The target is a regulatory protein from an unclassified Caudoviricetes virus.

Target sequence: MPKLAVKRDTDYRLTVMIRGEMAAQEISIEKAAEYAGMARSTLYDLLKSPTSYFPQTLRLMRKLSIPVEEMRAAISYPW

Starting nanobody, numbered sequentially along the chain: QVQLQESGGGLVQAGGSLKLSCTASGLTSSIHIMGWFRQIARKKREFVASISLVYGFTNYLDSVKGRFIISRDDAKNTLYLQMNSLKPEDTAVYYCAALLRVEDPGGFSFKRYWGQGTQVTVSS

Co-folded model of the target and the binder:
């Protein structure tokens, strides 16, 4: 199950990063949904699996000022 | 449990500079992000700057970007805010904050700890 383990690990890392910055900057779920360009209810699904909503996840991470390099590192396959 | 103590506030003329410090003690190895907030009199506290201790990147309120620089000395568990080109509208109580990531069986959460605050007054 290496493919599923990689996706699960990547999703966890992205979720920690996103929720951490939301907490640090006091960005509400409503504002984060606005940043991602999606409804509030769908944002909860994004936070469960950011890799399943990649365009919206990228938009949200950009609005949270998370560097592209950190996102690339989170999605890189472990060696 | 983390305790935060700020210092370095004071009175300064517009255009001047101040450097704030915040020393963390307690369970400091669990800190995920540190940052600064400010409370302008009779207004809601607002985010100013943050630094990820895990990833190293920084974030700033748009109105302070280019003027304020957040940094950290890991060996001293100390967070800094260098404030340059200060304006009267920067007058506020500045609070240090730390976000600890707490893991539990259902996942994780973030717990925030605050310092006592330090007054910065910028006269025109």
């Amino acid at each position: 199950m290496p493919k599923l383990a990689v996706k699960r690990d990547t999703d966890y890392r992205l979720t920690v990063m996103i929720r951490g910055e939301m907490a640090a900057q006091e960005i509400s779920i409503e504002k984060a949904a606005e940043y991602a360009g999606m409804a509030r209810s769908t944002l909860y699904d994004l936070l469960k699996s950011p890799t399943s909503y990649f365009p919206q996840t990228l938009r949200l991470m950009r609005k949270l000022s998370i560097p592209v390099e950190e996102m690339r590192a989170a999605i890189s396959y472990p060696w | 449990q983390v305790q935060l103590q700020e210092s370095g506030g004071g009175l300064v003329q517009a255009g001047g500079s101040l450097k704030l410090s915040c020393t963390a003690s307690g369970l400091t190895s669990s800190i995920h992000i540190m940052g600064w907030f400010r409370q302008i009199a009779r207004k809601k506290r607002e985010f100013v700057a943050s630094i990820s201790l895990v990833y190293g990147f920084t974030n700033y309120l748009d109105s302070v970007k280019g003027r304020f620089i957040i940094s950290r000395d890991d060996a001293k568990n100390t967070l800094y805010l260098q404030m340059n080109s200060l304006k009267p509208e920067d007058t506020a109580v500045y609070y240090c904050a730390a976000l600890l990531r707490v893991e539990d069986p259902g996942g994780f959460s973030f717990k925030r700890y605050w310092g006592q605050g330090t007054q910065v007054t910028v006269s025109s």

All structures and effects described here are model predictions, and none has been checked by experiment.

## Mutant 1: F57K/F108L

The F57K/F108L variant is predicted to bind much more weakly than the reference, our best design so far, which here is the starting nanobody. In the reference, Phe57 of CDR2 rests against the target's Glu21, Ile66, Pro67 and Glu70, while Phe108 of CDR3 covers target residues Tyr12, Thr15, Val16 and Arg19. The mutant has no reliable pose, and losing either ring could be responsible.

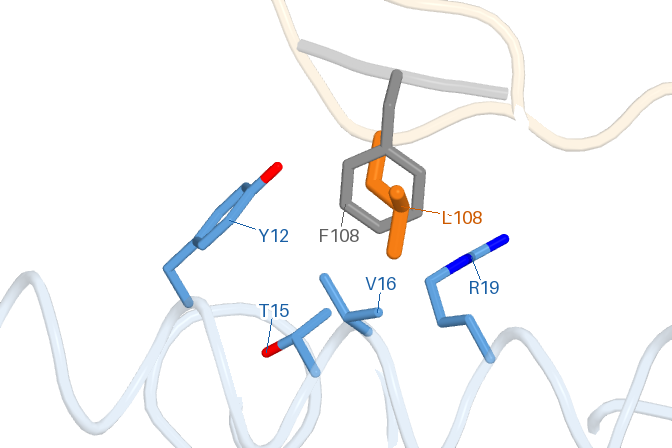
F108L beside target Tyr12, Thr15, Val16 and Arg19, with the old side chain gray, the new one orange and the target's residues blue. Dashes in these pictures mark polar contacts in a single prediction; the description keeps to bonds found in a majority of the models.

## Mutant 2: I33V/F57S

Introducing I33V/F57S decreases the predicted affinity. Ile33 of CDR1 touches the target's Gly20 and Ala24, and valine shortens it, while serine strips the ring from binder position 57. Both remove nonpolar surface, but without a dependable pose we cannot apportion the loss.

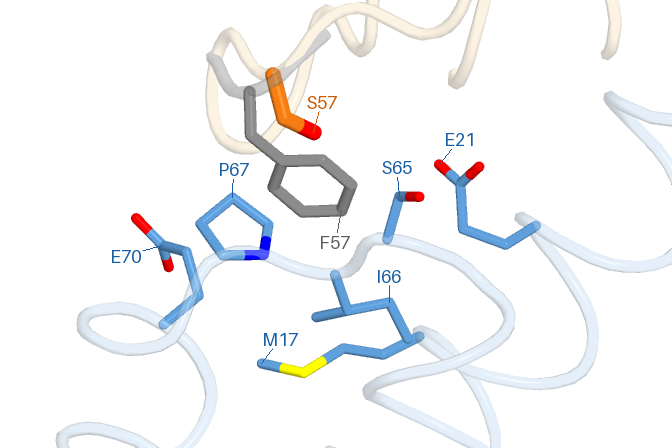
F57S among target Met17, Glu21, Ile66, Pro67 and Glu70.

## Mutant 3: Y55F/F108Y

Taken together, Y55F/F108Y appears to favor binding in the model and becomes the reference. In CDR2, Tyr55 lay against the target's Met17 and Glu70, whereas Phe55 meets Arg13, Val16 and Met17. Dropping the hydroxyl plausibly suits this largely nonpolar stretch of helix. The binder's Tyr108 keeps the old ring's partners, and its Phe57 gains target Met17. The gain belongs to the pair, and comes despite lost hydrogen bonds to the target's Ser65 and Tyr12.

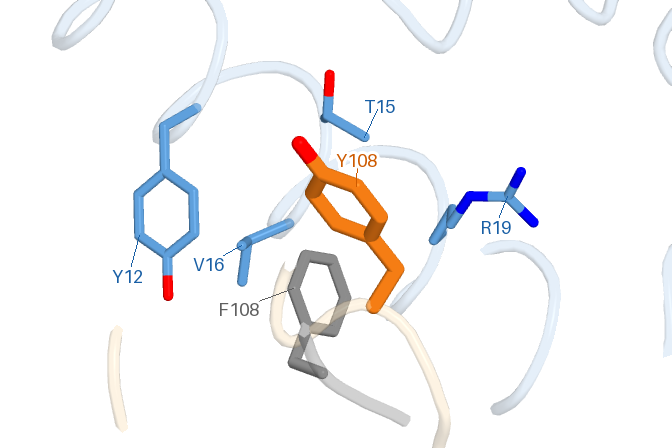
F108Y against target Tyr12, Thr15, Val16 and Arg19.

## Mutant 4: I33L/F57I

With I33L/F57I, predicted binding weakens sharply. Leucine reshapes the side chain facing the target's Gly20 and Ala24, and isoleucine replaces the flat ring spanning five target residues. No convincing complex emerges. Both replacements remain hydrophobic, so shape probably matters too.

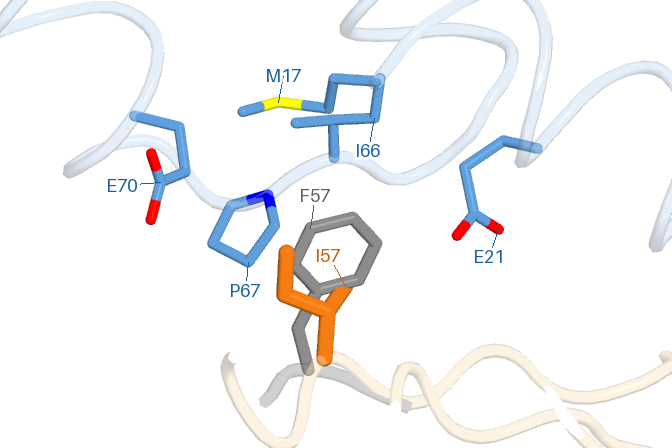
F57I overlaid on the earlier pose, near target Met17, Glu21, Ile66 and Pro67.

## Mutant 5: F55M/F57L

Set against the reference, F55M/F57L is a far weaker binder in the model, with no trustworthy pose. Both CDR2 rings share the target's Met17, and flexible aliphatic chains may fail to reproduce their broad packing surface.

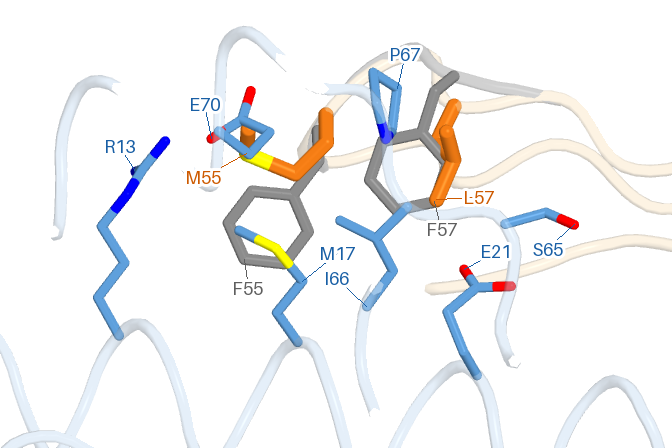
F55M/F57L overlaid on the earlier pose, near target Arg13, Met17, Glu21 and Ile66.

## Mutant 6: F55I

Introducing F55I greatly lowers the predicted affinity and leaves the pose uncertain. This single replacement isolates the binder's Phe55. Isoleucine is shorter and branches near the backbone, so it probably cannot cover the target's Arg13, Val16 and Met17 as the ring does.

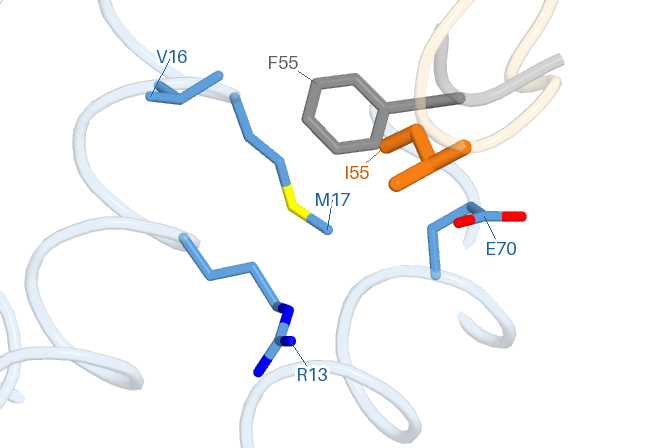
F55I beside target Arg13, Val16, Met17 and Glu70.

## Mutant 7: S50T/N59T

As a pair, S50T/N59T appears to favor binding in the model and is carried forward. Both positions lie in CDR2. Ser50 only grazed the target's Glu21, but Thr50 hydrogen-bonds to it. Thr59 trades asparagine's bond with Glu21 for one with target Gln25, still touching Ser65. The binder's Arg112 also gains a bond to the backbone of target Ala24. Small hydroxyl side chains seem to suit this polar patch, though neither replacement is isolated.

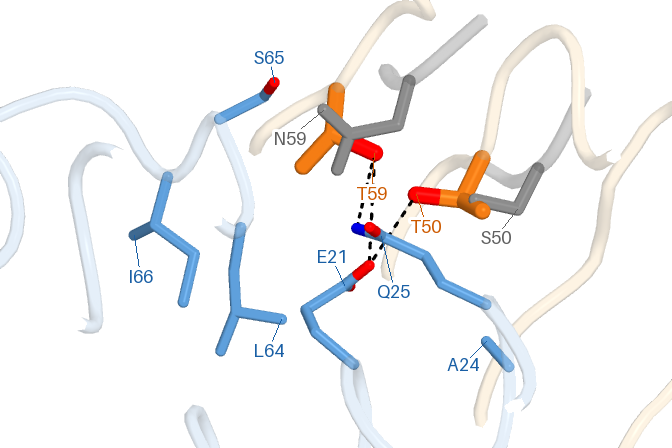
S50T/N59T near target Glu21, Ala24, Gln25 and Ser65.

## Mutant 8: I33S

With I33S, predicted binding improves, giving a new reference. Isoleucine packed against the target's Gly20 and Ala24, whereas serine hardly reaches Ala24. The binder's His32 now meets Gly20, and its Thr50 settles against Ala24 while losing the bond to target Glu21. A smaller residue may let its neighbors approach the helix, though the contacts alone do not establish why this helps.

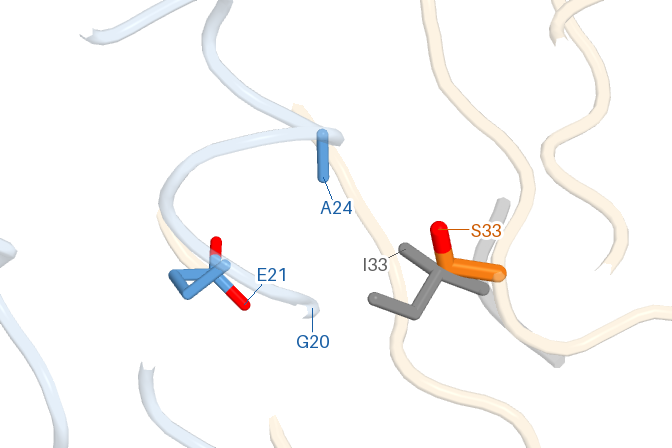
I33S facing target Gly20, Glu21 and Ala24.

## Mutant 9: L99Q/R112E

The L99Q/R112E variant is expected to bind far more weakly than the reference, and it cannot be placed with confidence. In CDR3, Leu99 covers the target's Ala23 and Ala24, while Arg112 forms a salt bridge with target Glu26 and a hydrogen bond to Ala23's backbone. Glutamine brings polarity to a nonpolar contact, and glutamate likely repels Glu26. Either could be costly.

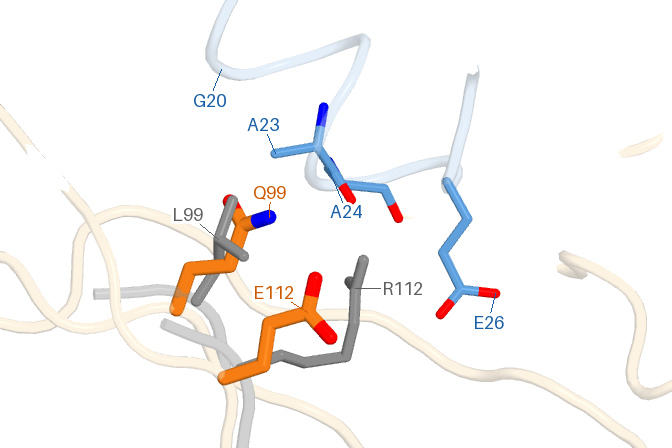
L99Q/R112E overlaid on the earlier pose, near target Ala23, Ala24 and Glu26.

## Mutant 10: T50R/F57W

Introducing T50R/F57W markedly decreases the predicted affinity. Yet Arg50 keeps threonine's contact with target Ala24 and adds a salt bridge to Glu21, and Trp57 hydrogen-bonds to Glu21 while retaining phenylalanine's other partners. Elsewhere, the binder's His32 loses target Gly20, and its Thr59 loses target Ser65. The added bulk may displace these neighbors.

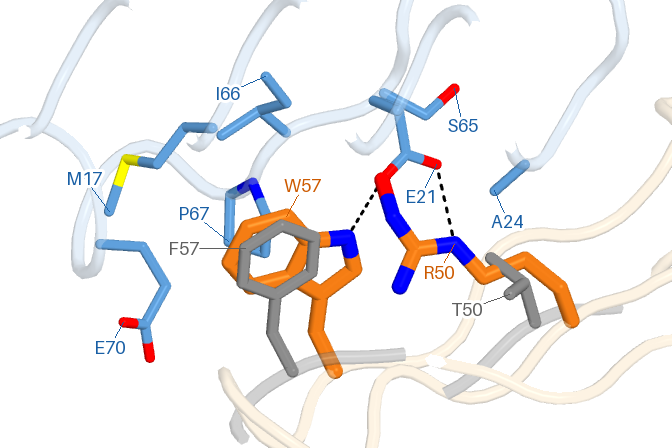
T50R/F57W among target Met17, Glu21, Ala24, Ile66 and Pro67.

## Mutant 11: T50S/Y108F

Taken together, T50S/Y108F appears to favor binding in the model, so the new reference regains two starting residues. Ser50 only brushes the target's Glu21 and Ala24, and the binder's framework Phe47 gains contact with Ala24. Phe108 gives up target Tyr12 and Thr15, keeps Val16 and Arg19, and adds a backbone hydrogen bond with Arg19. Evidently neither Thr50 nor Tyr108 is essential, although each arrived in an improved mutant.

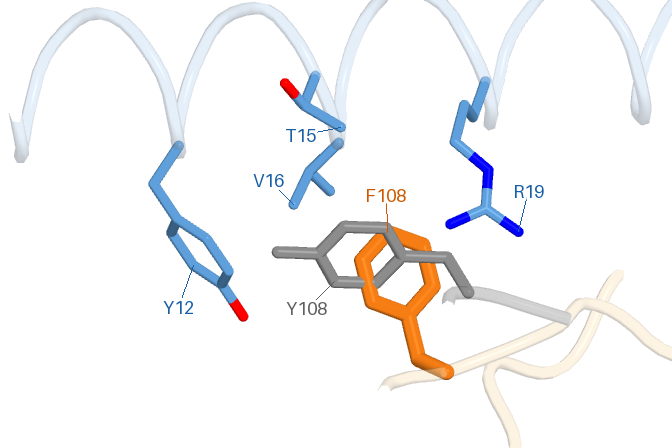
Y108F beside target Tyr12, Thr15, Val16 and Arg19.

## Mutant 12: F55W/R112F

With F55W/R112F, computed binding weakens greatly. Trp55 keeps the target's Met17 but leaves Arg13 and Val16 for Met71 and Ala74. Phe112 lies against target Ala23, Ala24 and Glu26, but cannot supply arginine's salt bridge or hydrogen bond. The binder's Thr59, which in the current reference bonds to target Glu21, loses that link too. The new packing seems poor compensation.

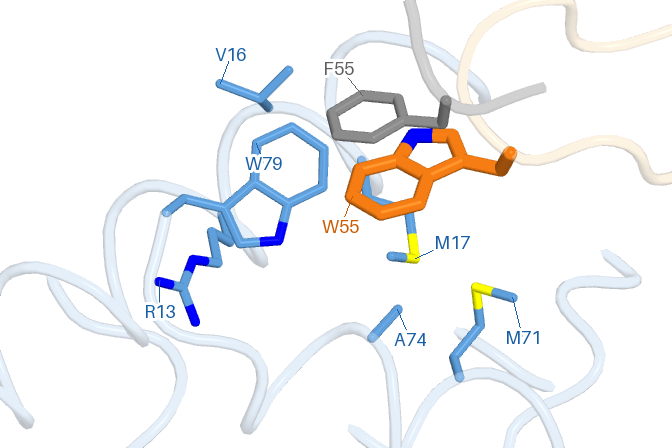
F55W among target Arg13, Val16, Met17, Met71 and Ala74.

## Mutant 13: T59W/R112F

Compared with the reference, T59W/R112F is a much weaker predicted binder and lacks a credible pose. Tryptophan puts a large ring where threonine fits between the target's Glu21 and Ser65, and phenylalanine again removes the charge facing target Glu26. Crowding, lost polar bonds or both may be to blame.

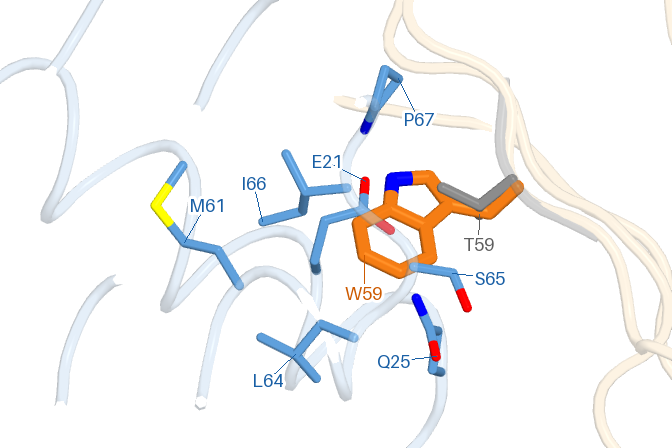
T59W overlaid on the earlier pose, near target Glu21, Gln25 and Ser65.

## Mutant 14: S52I

Introducing S52I strongly reduces the predicted affinity. Ser52 of CDR2 scarcely touches the target's Glu21, whereas isoleucine presses against it. The binder's Thr59 loses both its bond to Glu21 and its contact with target Ser65. A bulky hydrocarbon beside a carboxylate probably disturbs this polar arrangement.

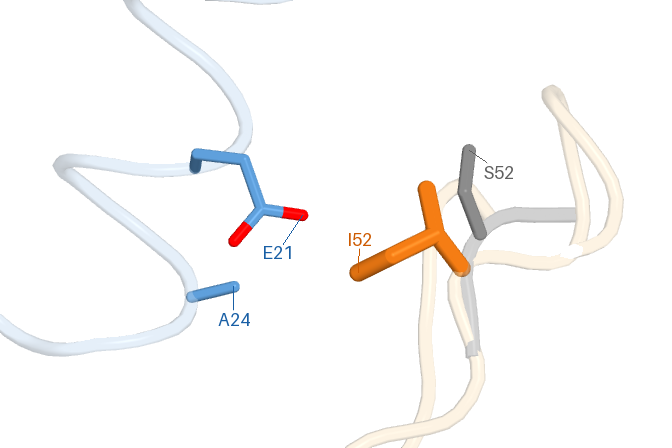
S52I next to target Glu21 and Ala24.

## Mutant 15: L99M

Taken on its own, L99M appears roughly binding-neutral in the model, and the reference keeps leucine. Methionine covers the same target residues, Ala23 and Ala24, suggesting that their methyl groups accept either medium-sized nonpolar chain.

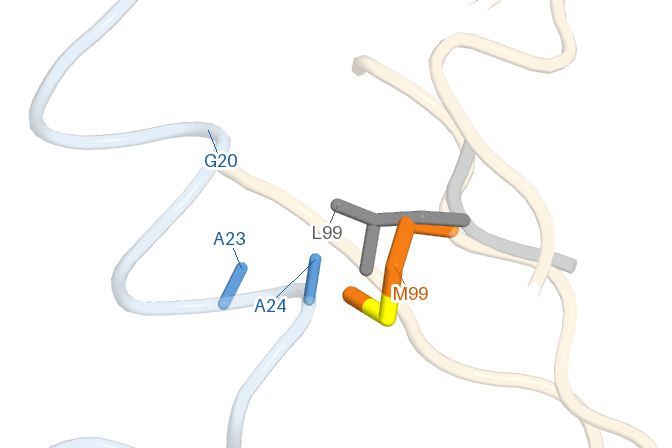
L99M over target Gly20, Ala23 and Ala24.

## Mutant 16: T59L/F110M

With T59L/F110M, predicted binding falls steeply, and no reliable pose remains. Leucine cannot make threonine's hydrogen bond to the target's Glu21. Methionine replaces a CDR3 ring lying across target Arg19, Gly20 and Ala23, where glycine's lack of a side chain plausibly welcomes a flat partner. The two effects cannot be separated.

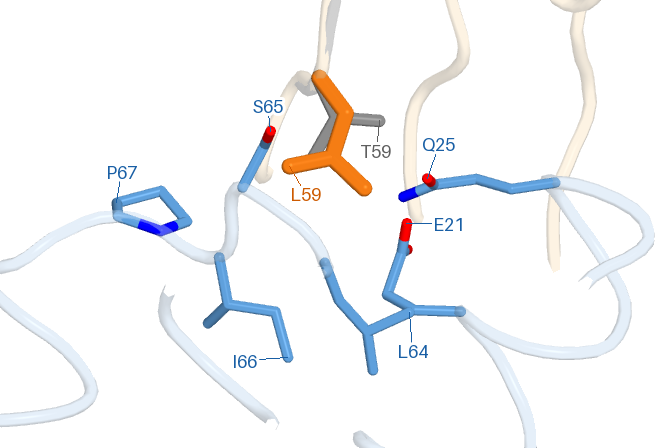
T59L overlaid on the earlier pose, near target Glu21, Gln25 and Ser65.

## Mutant 17: S50R

The S50R variant is predicted to bind far more weakly than the reference. Where serine only skimmed the target's Glu21 and Ala24, arginine packs against both and forms a salt bridge with Glu21, while the binder's Phe57 loses its contact with that glutamate. As mutant 10 hinted, this spot seems too tight for arginine despite the complementary charge.

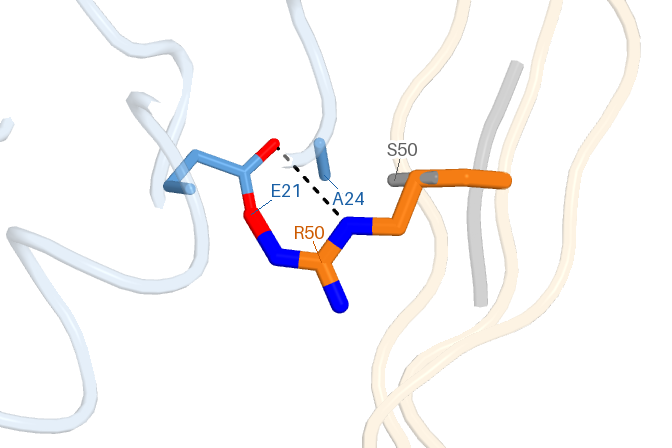
S50R beside target Glu21 and Ala24.

## What the predictions favor

The best design is mutant 11, which carries I33S/Y55F/N59T relative to the start. It has a confidently modelled interface and is predicted to bind far better than the starting nanobody.

Final sequence: QVQLQESGGGLVQAGGSLKLSCTASGLTSSIHSMGWFRQIARKKREFVASISLVFGFTTYLDSVKGRFIISRDDAKNTLYLQMNSLKPEDTAVYYCAALLRVEDPGGFSFKRYWGQGTQVTVSS

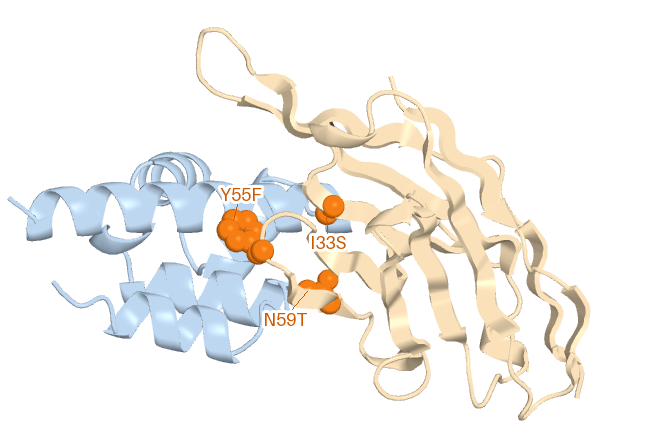
The final complex, with the target pale blue, the binder pale orange and side chains that differ from the start as orange spheres.

The predictions favor nonpolar packing along the target's helix from Arg13 to Ala24, supplied by phenylalanines at binder positions 55, 57, 108 and 110, with Phe57 also reaching the target's Ile66 and Pro67. The evidence is most direct for Phe55, since the other rings change only in paired replacements. Binder position 99 takes leucine or methionine over the two target alanines.

Around the target's Glu21 and Ala24, the model prefers small polar residues: serine at binder positions 33 and 52, serine or threonine at 50, and threonine at 59. Target Glu26 is met by positive charge from the binder's Arg112 and framework Arg45. The framework's Phe37 and Phe47 add packing, and Arg101 of CDR3 bonds to target Tyr12, though these three and Arg45 are never varied.

The predictions argue against exchanging the CDR2 rings for aliphatic chains, removing the charge at binder position 112, or crowding the target's Glu21, even when doing so creates a salt bridge.